The starting design was an 87-residue helical minibinder that lay with its first two helices against a response regulator from Caulobacterales.

Target sequence: MTAAAPLDVLIVEDEVLLAFELGFLVRESGCREVGHAMTSEEAVELARSLTPDLALVDVHLRDGPTGVEVARRIAQDCGAVVLFMTANVKRLPADFAGACGVIGKPYSEHAVKMALIFLQACLRDGQAPGPPPLGLTLSPAFQDRWGGMAQAG

Starting binder: SVEIIMEFVLAILQLAAKMKKKGKKAVKTAKKKLKEFLKNALKRNGDPKDYEEYKKKAIEMYEEYKKEHGKDEDIEELIEELLELFN

In silico complex, binder last:
Amino acid sequence: MTAAAPLDVLIVEDEVLLAFELGFLVRESGCREVGHAMTSEEAVELARSLTPDLALVDVHLRDGPTGVEVARRIAQDCGAVVLFMTANVKRLPADFAGACGVIGKPYSEHAVKMALIFLQACLRDGQAPGPPPLGLTLSPAFQDRWGGMAQAG
Amino acid sequence: SVEIIMEFVLAILQLAAKMKKKGKKAVKTAKKKLKEFLKNALKRNGDPKDYEEYKKKAIEMYEEYKKEHGKDEDIEELIEELLELFN
């Protein structure tokens, strides 16, 4: 039996310690970290060259609050699913710039792992394995596809 | 820049200190990933003409680390391996 290939994940985060910790969580969740960007230009360049399946994006980057623009460009131009990971949830536009959702800072390691496992299943199977885990808020566009309902017990 | 590379070195020392508290094998197990983290940072942000400055500042940073955390053979070995990346 062939196991499903891990998702390729790009990390877009300007705080070095957080980026390393996210990379560790990405790998522990069965994904593959393929790159790390600290500015909007780096993020878009890496998304184009590395073609990740998923990008984890903070709104505030080293070159300013450019993460929303990054997310829109990556989602539109590179075909990657974008997940925001930011303290600035209120700065997100109503359409989440085409991203699939957000995890607000501060987050627990458990919440990040559960979200990554959920997104792997969504991307692999084309449908959600259940309701999104606590801590992950789906965008309106993705709520219809990946919002799922809990199975009656 | 020198500042960016030193941010990575500091982050690695902080992570190593946290991992040491979790068990004596944690730093050794993570060593390859910590080195890869710095190696990738050097590819993107490093400049070979600054490598001697990176070494000097990393040694100073580890000396400050020892004042706060004490001498630790596993972390000293990690630092020595990180310094080799600046050659």

On helix 1, binder F8, A11 and L15 covered a largely hydrophobic patch made of target V16, L17, F20, H36 and M38, with L34 and F37 joining in from helix 2. Around this core, binder E7, K18 and R44 formed salt bridges with target R62, E21 and E42, respectively. All structures and binding changes here were computed, and none was checked by experiment. Each mutant was built on the best design so far, called the reference, and compared with it.

## Mutant 1: Q14V+R44Y

Binder Q14 grazed target L17, while R44 lay against target E42 and paired with its charge. The mutant underperformed in silico and could not be placed reliably on the target. Losing the salt bridge may have contributed, but the two edits cannot be separated.

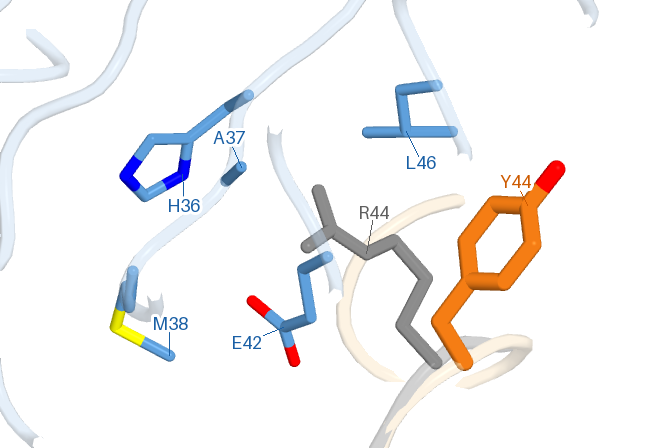
R44Y overlaid on the reference pose near target H36, M38, E42 and L46, with the old side chain gray, the new one orange and target residues blue. The close-ups each come from a single predicted structure, whose polar contacts are dashed; the discussion ignores those that don't recur across predictions.

## Mutant 2: K33I+R44K

On helix 2, K33 rested against the like-charged target R27, and R44 paired with target E42. Predicted binding was about the same, so the reference stayed. I33 packed on target F20, while K44 only brushed target H36. A hydrophobic gain may have offset the lost salt bridge.

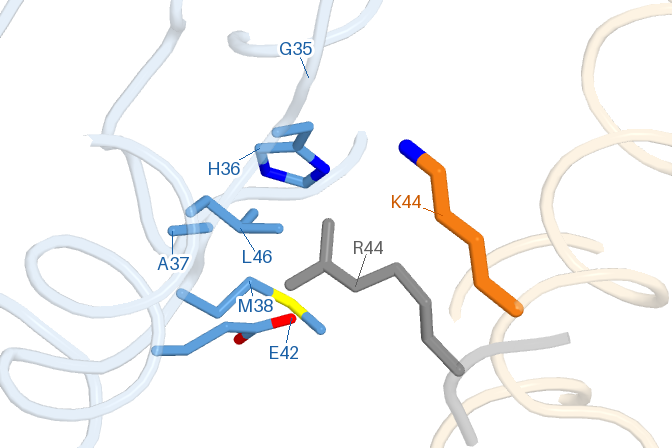
R44K beside target H36, M38, E42 and L46.

## Mutant 3: L15P+K18R

Binder L15 sat on target L17 and F20, and K18, a turn further along helix 1, paired with target E21. This was a poorer predicted binder, with no dependable pose. Proline tends to disrupt helices, making it a likelier cause than the conservative arginine.

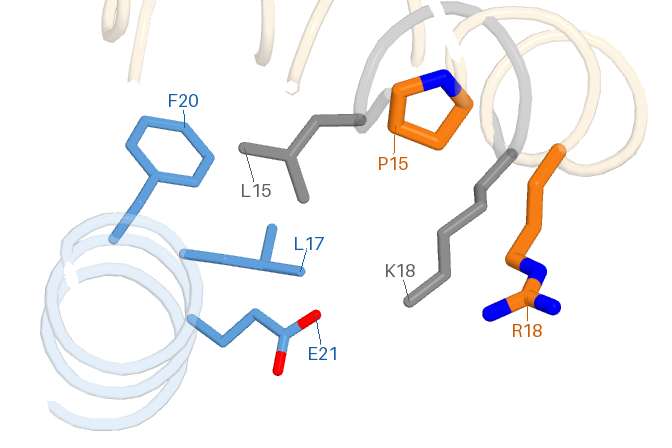
L15P+K18R overlaid on the reference pose near target L17, F20 and E21.

## Mutant 4: F37L

The ring of F37, on helix 2, contacted target V16 and F20. With leucine there, the design underperformed in silico. Its placement was uncertain, but the smaller side chain probably filled this part of the hydrophobic core less well.

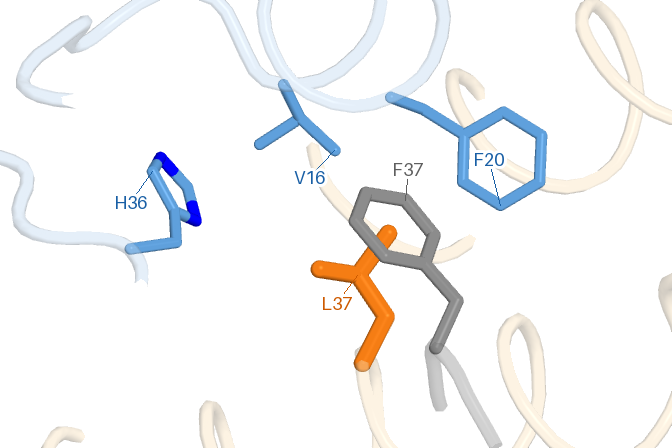
F37L with target V16, F20 and H36.

## Mutant 5: N45Y

N45, on helix 2, barely reached target M38 and E42. The mutant outperformed the starting design in silico and became the reference. Y45 packed against both residues and hydrogen-bonded to target E42. Tyrosine plausibly suits this mixed surface by offering a ring to the methionine and a hydroxyl to the carboxylate.

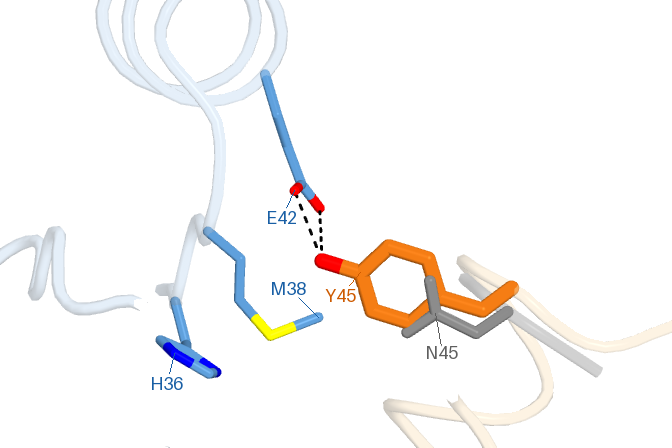
N45Y with target H36, M38 and E42.

## Mutant 6: L15K+Y45S

Binder L15 touched target L17, F20 and E21, while Y45 engaged target M38 and E42. The result was a far poorer predicted binder with no trustworthy pose. Either edit could be responsible, since lysine brings charge to a mostly hydrophobic site and serine lacks tyrosine's reach.

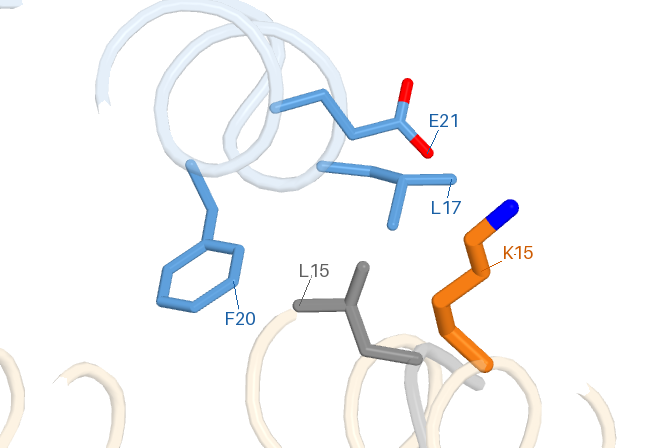
L15K overlaid on the reference pose near target L17, F20 and E21.

## Mutant 7: R44E

Binder R44 formed a salt bridge with target E42. Reversing its charge gave a poorer predicted binder. No clear pose emerged, but repulsion is a reasonable inference, because target E42 and E45 make this edge acidic.

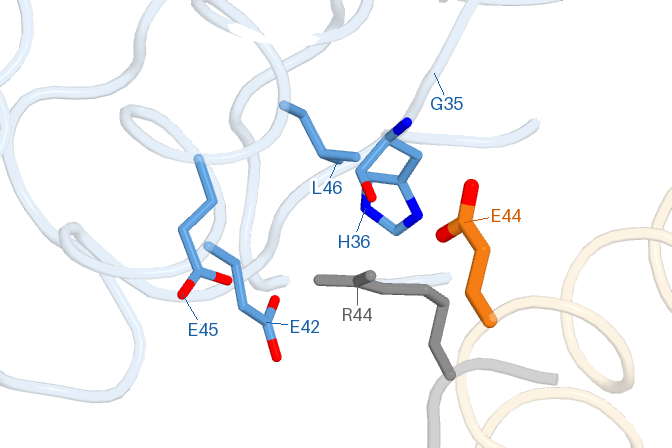
R44E near target H36, E42, E45 and L46.

## Mutant 8: I12G+K33I

I12, on helix 1, had no consistent target contact, and K33 lay against target F20 and the positively charged R27. The pair outperformed the reference by a wide margin in silico, and both edits were carried forward.

I33 packed on target F20, F24 and R27 without the charge conflict, while G12 lightly touched target F20. Binder F8 and A11 also gained contact with target F20, and M19 with target F24, whereas L15 lost target L17 and F37 lost target V16. Removing bulk at position 12 may have let the helices settle around the two target rings. K33I had made no net difference alongside R44K, but neither edit was tested alone.

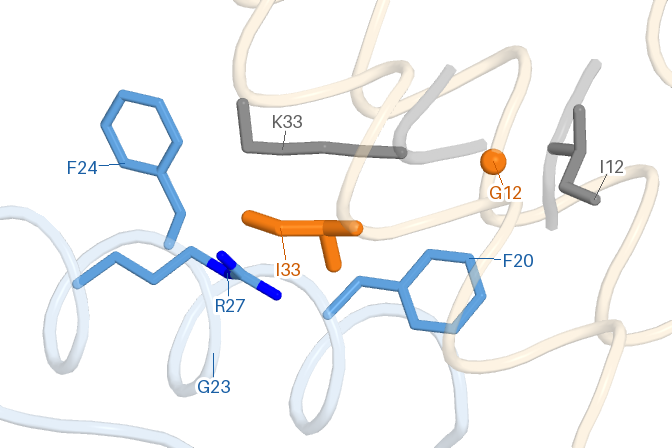
I12G+K33I with target F20, G23, F24 and R27.

## Mutant 9: F8D

Binder F8 now nestled among target V16, F20, H36 and M38. Aspartate made a far poorer predicted binder. D8 kept only target F20, and binder Y45 lost its packing on target M38. A short, charged side chain probably leaves this patch unfilled and is costly to shield from water.

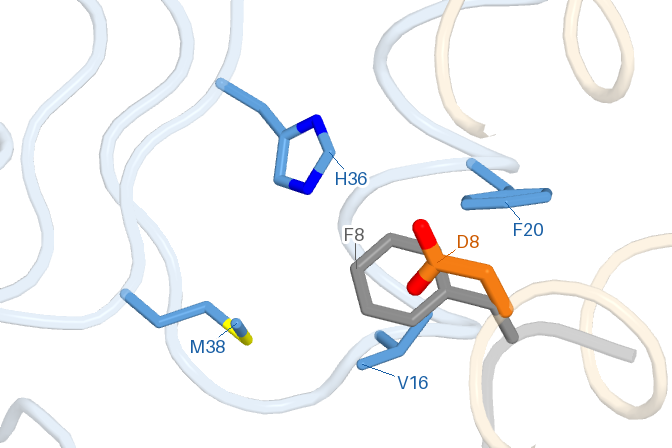
F8D among target V16, F20, H36 and M38.

## Mutant 10: R44H+Y45L

Binder R44 lay on target E42 and paired with target E45, while binder Y45 touched target M38 and hydrogen-bonded to target E42. In silico, the mutant underperformed badly. H44 made no lasting contact and L45 only skimmed target M38, suggesting that together the edits released this end of helix 2.

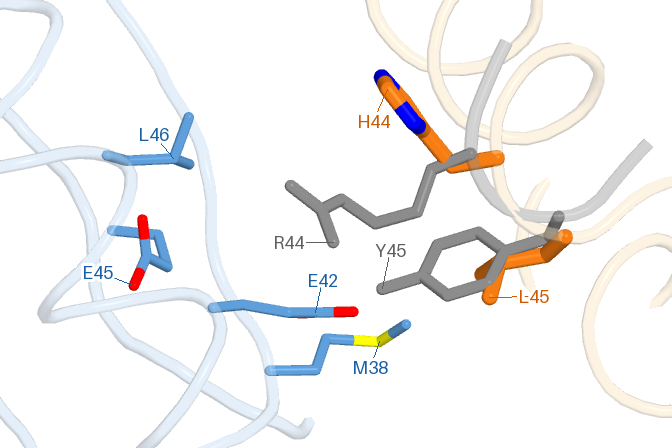
R44H+Y45L with target M38, E42, E45 and L46.

## Mutant 11: I4W+M19R

Toward opposite ends of helix 1, I4 grazed target M38 and R62, and M19 rested on target F24. The mutant was a poorer predicted binder. Yet W4 packed on both of those neighbours of I4, and R19 kept target F24 while adding a salt bridge to target E109. The contacts do not explain the decline.

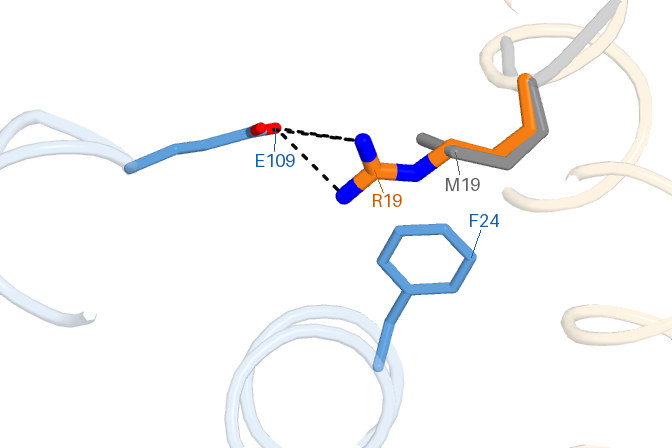
M19R with target F24 and E109.

## Mutant 12: G12A+I75Q

Binder G12 just reached target F20, and I75, on helix 4, had no regular target contact. The mutant tied with the reference in silico and was not kept. A12 still grazed target F20 and Q75 stayed uninvolved, while contacts reshuffled around target L17, E21 and F24. Position 12 apparently has room for a methyl group.

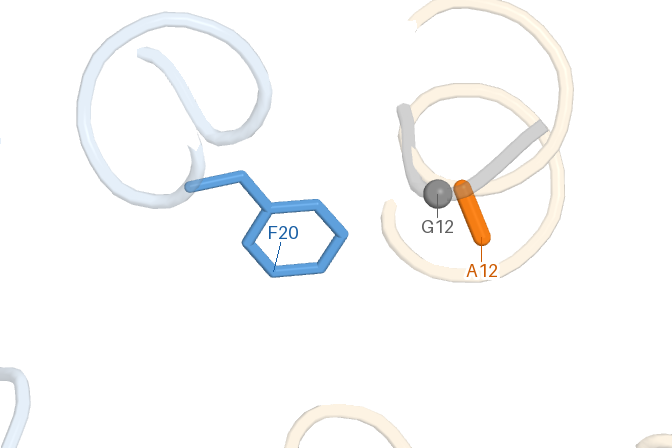
G12A beside target F20.

## Mutant 13: F8H+L13M

Binder F8 contacted target V16, F20, H36 and M38, whereas L13 had no stable partner on the target. Predicted binding hardly moved, and the reference stood. H8 retained all but target H36, and M13 added no contact. Histidine's flat ring may stand in for phenylalanine in a way aspartate could not.

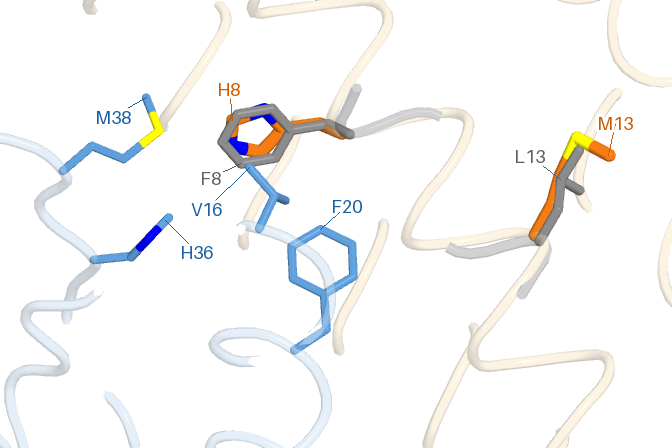
F8H+L13M with target V16, F20, H36 and M38.

## Mutant 14: L15F+L34A

L15 on helix 1 touched target F20 and E21, and L34 on helix 2 also leaned on target F20. This was a better predicted binder and became the reference. F15 spanned target L17, F20, E21 and F24, while A34 barely met target F20 and binder Q14 lost target L17. The broader ring probably helped, and alanine may have made room for it, though their contributions were not isolated.

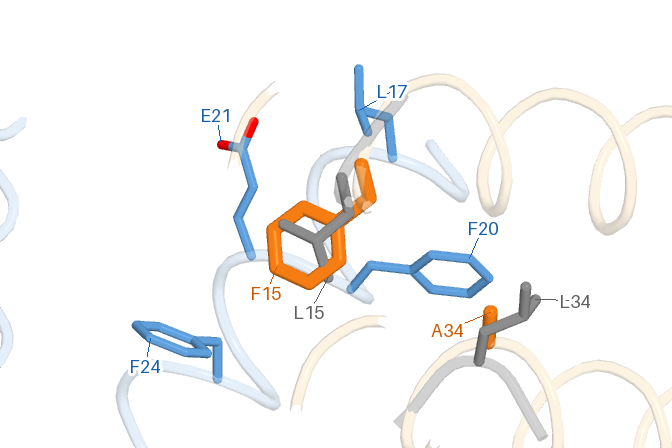
L15F+L34A with target L17, F20, E21 and F24.

## Mutant 15: F15Y+E36D

Binder F15 covered target L17, F20, E21 and F24. On helix 2, E36 paired with target R27 but sat near the like-charged target E33. The mutant performed about equally in silico and was set aside. Y15 kept the same partners, suggesting that either ring serves. D36 held the salt bridge and avoided target E33, with no evident net benefit.

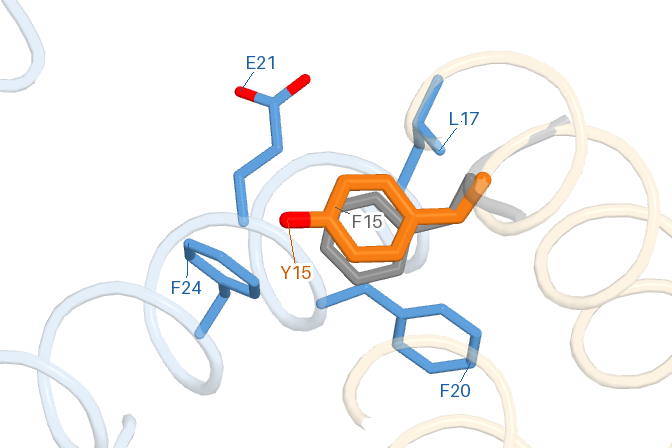
F15Y with target L17, F20, E21 and F24.

## Mutant 16: F8R+R44H

Binder F8 occupied the patch of target V16, F20, H36 and M38, and R44 engaged target E42 and E45. The mutant greatly underperformed in silico. R8 kept target V16 and M38 and hydrogen-bonded to target H36, but lost target F20. H44 only brushed target E42 and L46, and binder A11 lost target L17. Charge in the core is a plausible cause, although R44H appeared in another large drop and may share the blame.

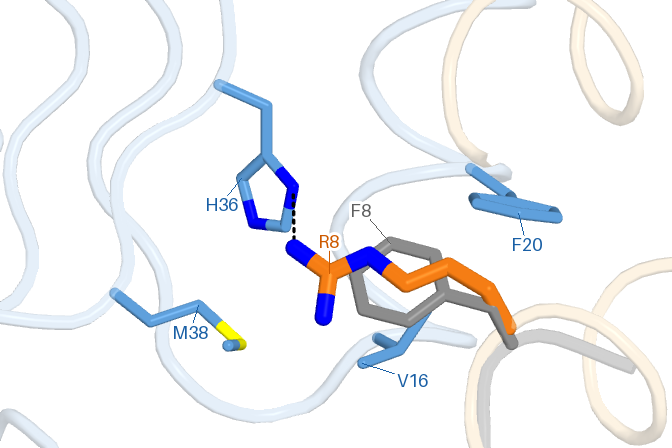
F8R among target V16, F20, H36 and M38.

## Mutant 17: K18L+Y45R

Binder K18 paired with target E21, while Y45 packed on target M38 and E42, hydrogen-bonding to the latter. This was a comparable predicted binder, leaving the reference in place. L18 touched target L17, R45 formed a salt bridge with target E42, and binder R44 picked up target L46. The new interactions seem to have roughly replaced the old.

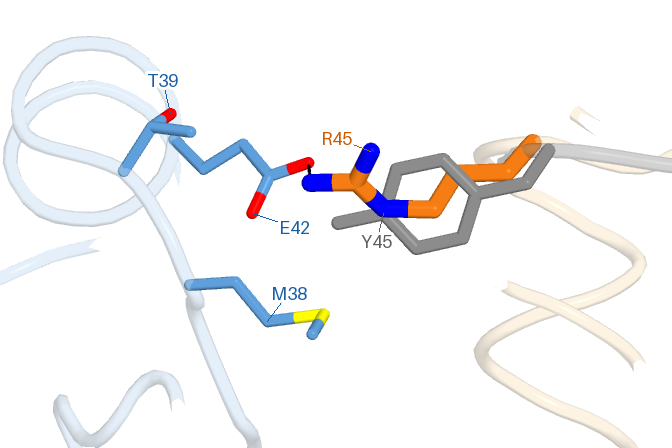
Y45R with target M38, T39 and E42.

## Mutant 18: K32E+R44M

On helix 2, K32 had no persistent target contact, while R44 lay on target E42 and paired with target E45. Predicted binding was essentially unchanged, and neither edit was kept. E32 formed a salt bridge with target R27, and M44 preserved the packing on target E42. Either the charge at position 44 is dispensable or the new pair made up for it.

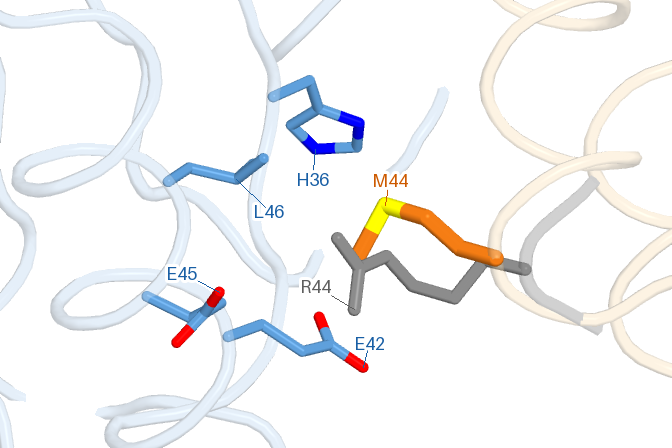
R44M near target H36, E42, E45 and L46.

## The final design and what the predictions favor

The best design was mutant 14, which carried I12G+L15F+K33I+L34A+N45Y relative to the start. It was a far better predicted binder than the starting design, with a confidently modelled interface.

Final binder: SVEIIMEFVLAGLQFAAKMKKKGKKAVKTAKKIAKEFLKNALKRYGDPKDYEEYKKKAIEMYEEYKKEHGKDEDIEELIEELLELFN

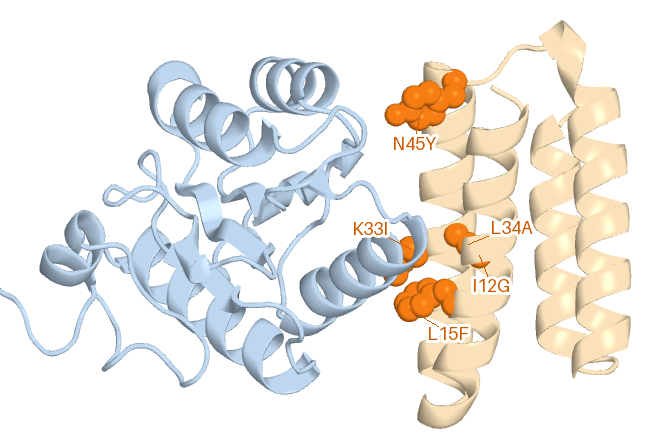
The final complex, with the target pale blue, the binder pale orange and side chains that differ from the start as orange spheres.

The predictions favor a binder that covers target V16, L17, F20, F24 and M38 with rings at positions 8, 15 and 37. Phenylalanine served at all three, and histidine at 8 and tyrosine at 15 were tolerated in paired edits. Around target F20 and F24, they favor isoleucine at binder position 33 together with a small residue at 12, and alanine at 34 together with the ring at 15.

At the acidic edge, binder position 45 did best with a long side chain able to bond to target E42, either tyrosine or, alongside K18L, arginine. Binder E7, K18, K22, E36 and R44 supplied peripheral salt bridges, though those at 18 and 44 could be traded for other contacts.

The predictions argue against aspartate at binder position 8, leucine at 37 and glutamate at 44. With less certainty, because the edits came in pairs, they also disfavor arginine at 8, proline or lysine at 15, histidine at 44, and serine or leucine at 45.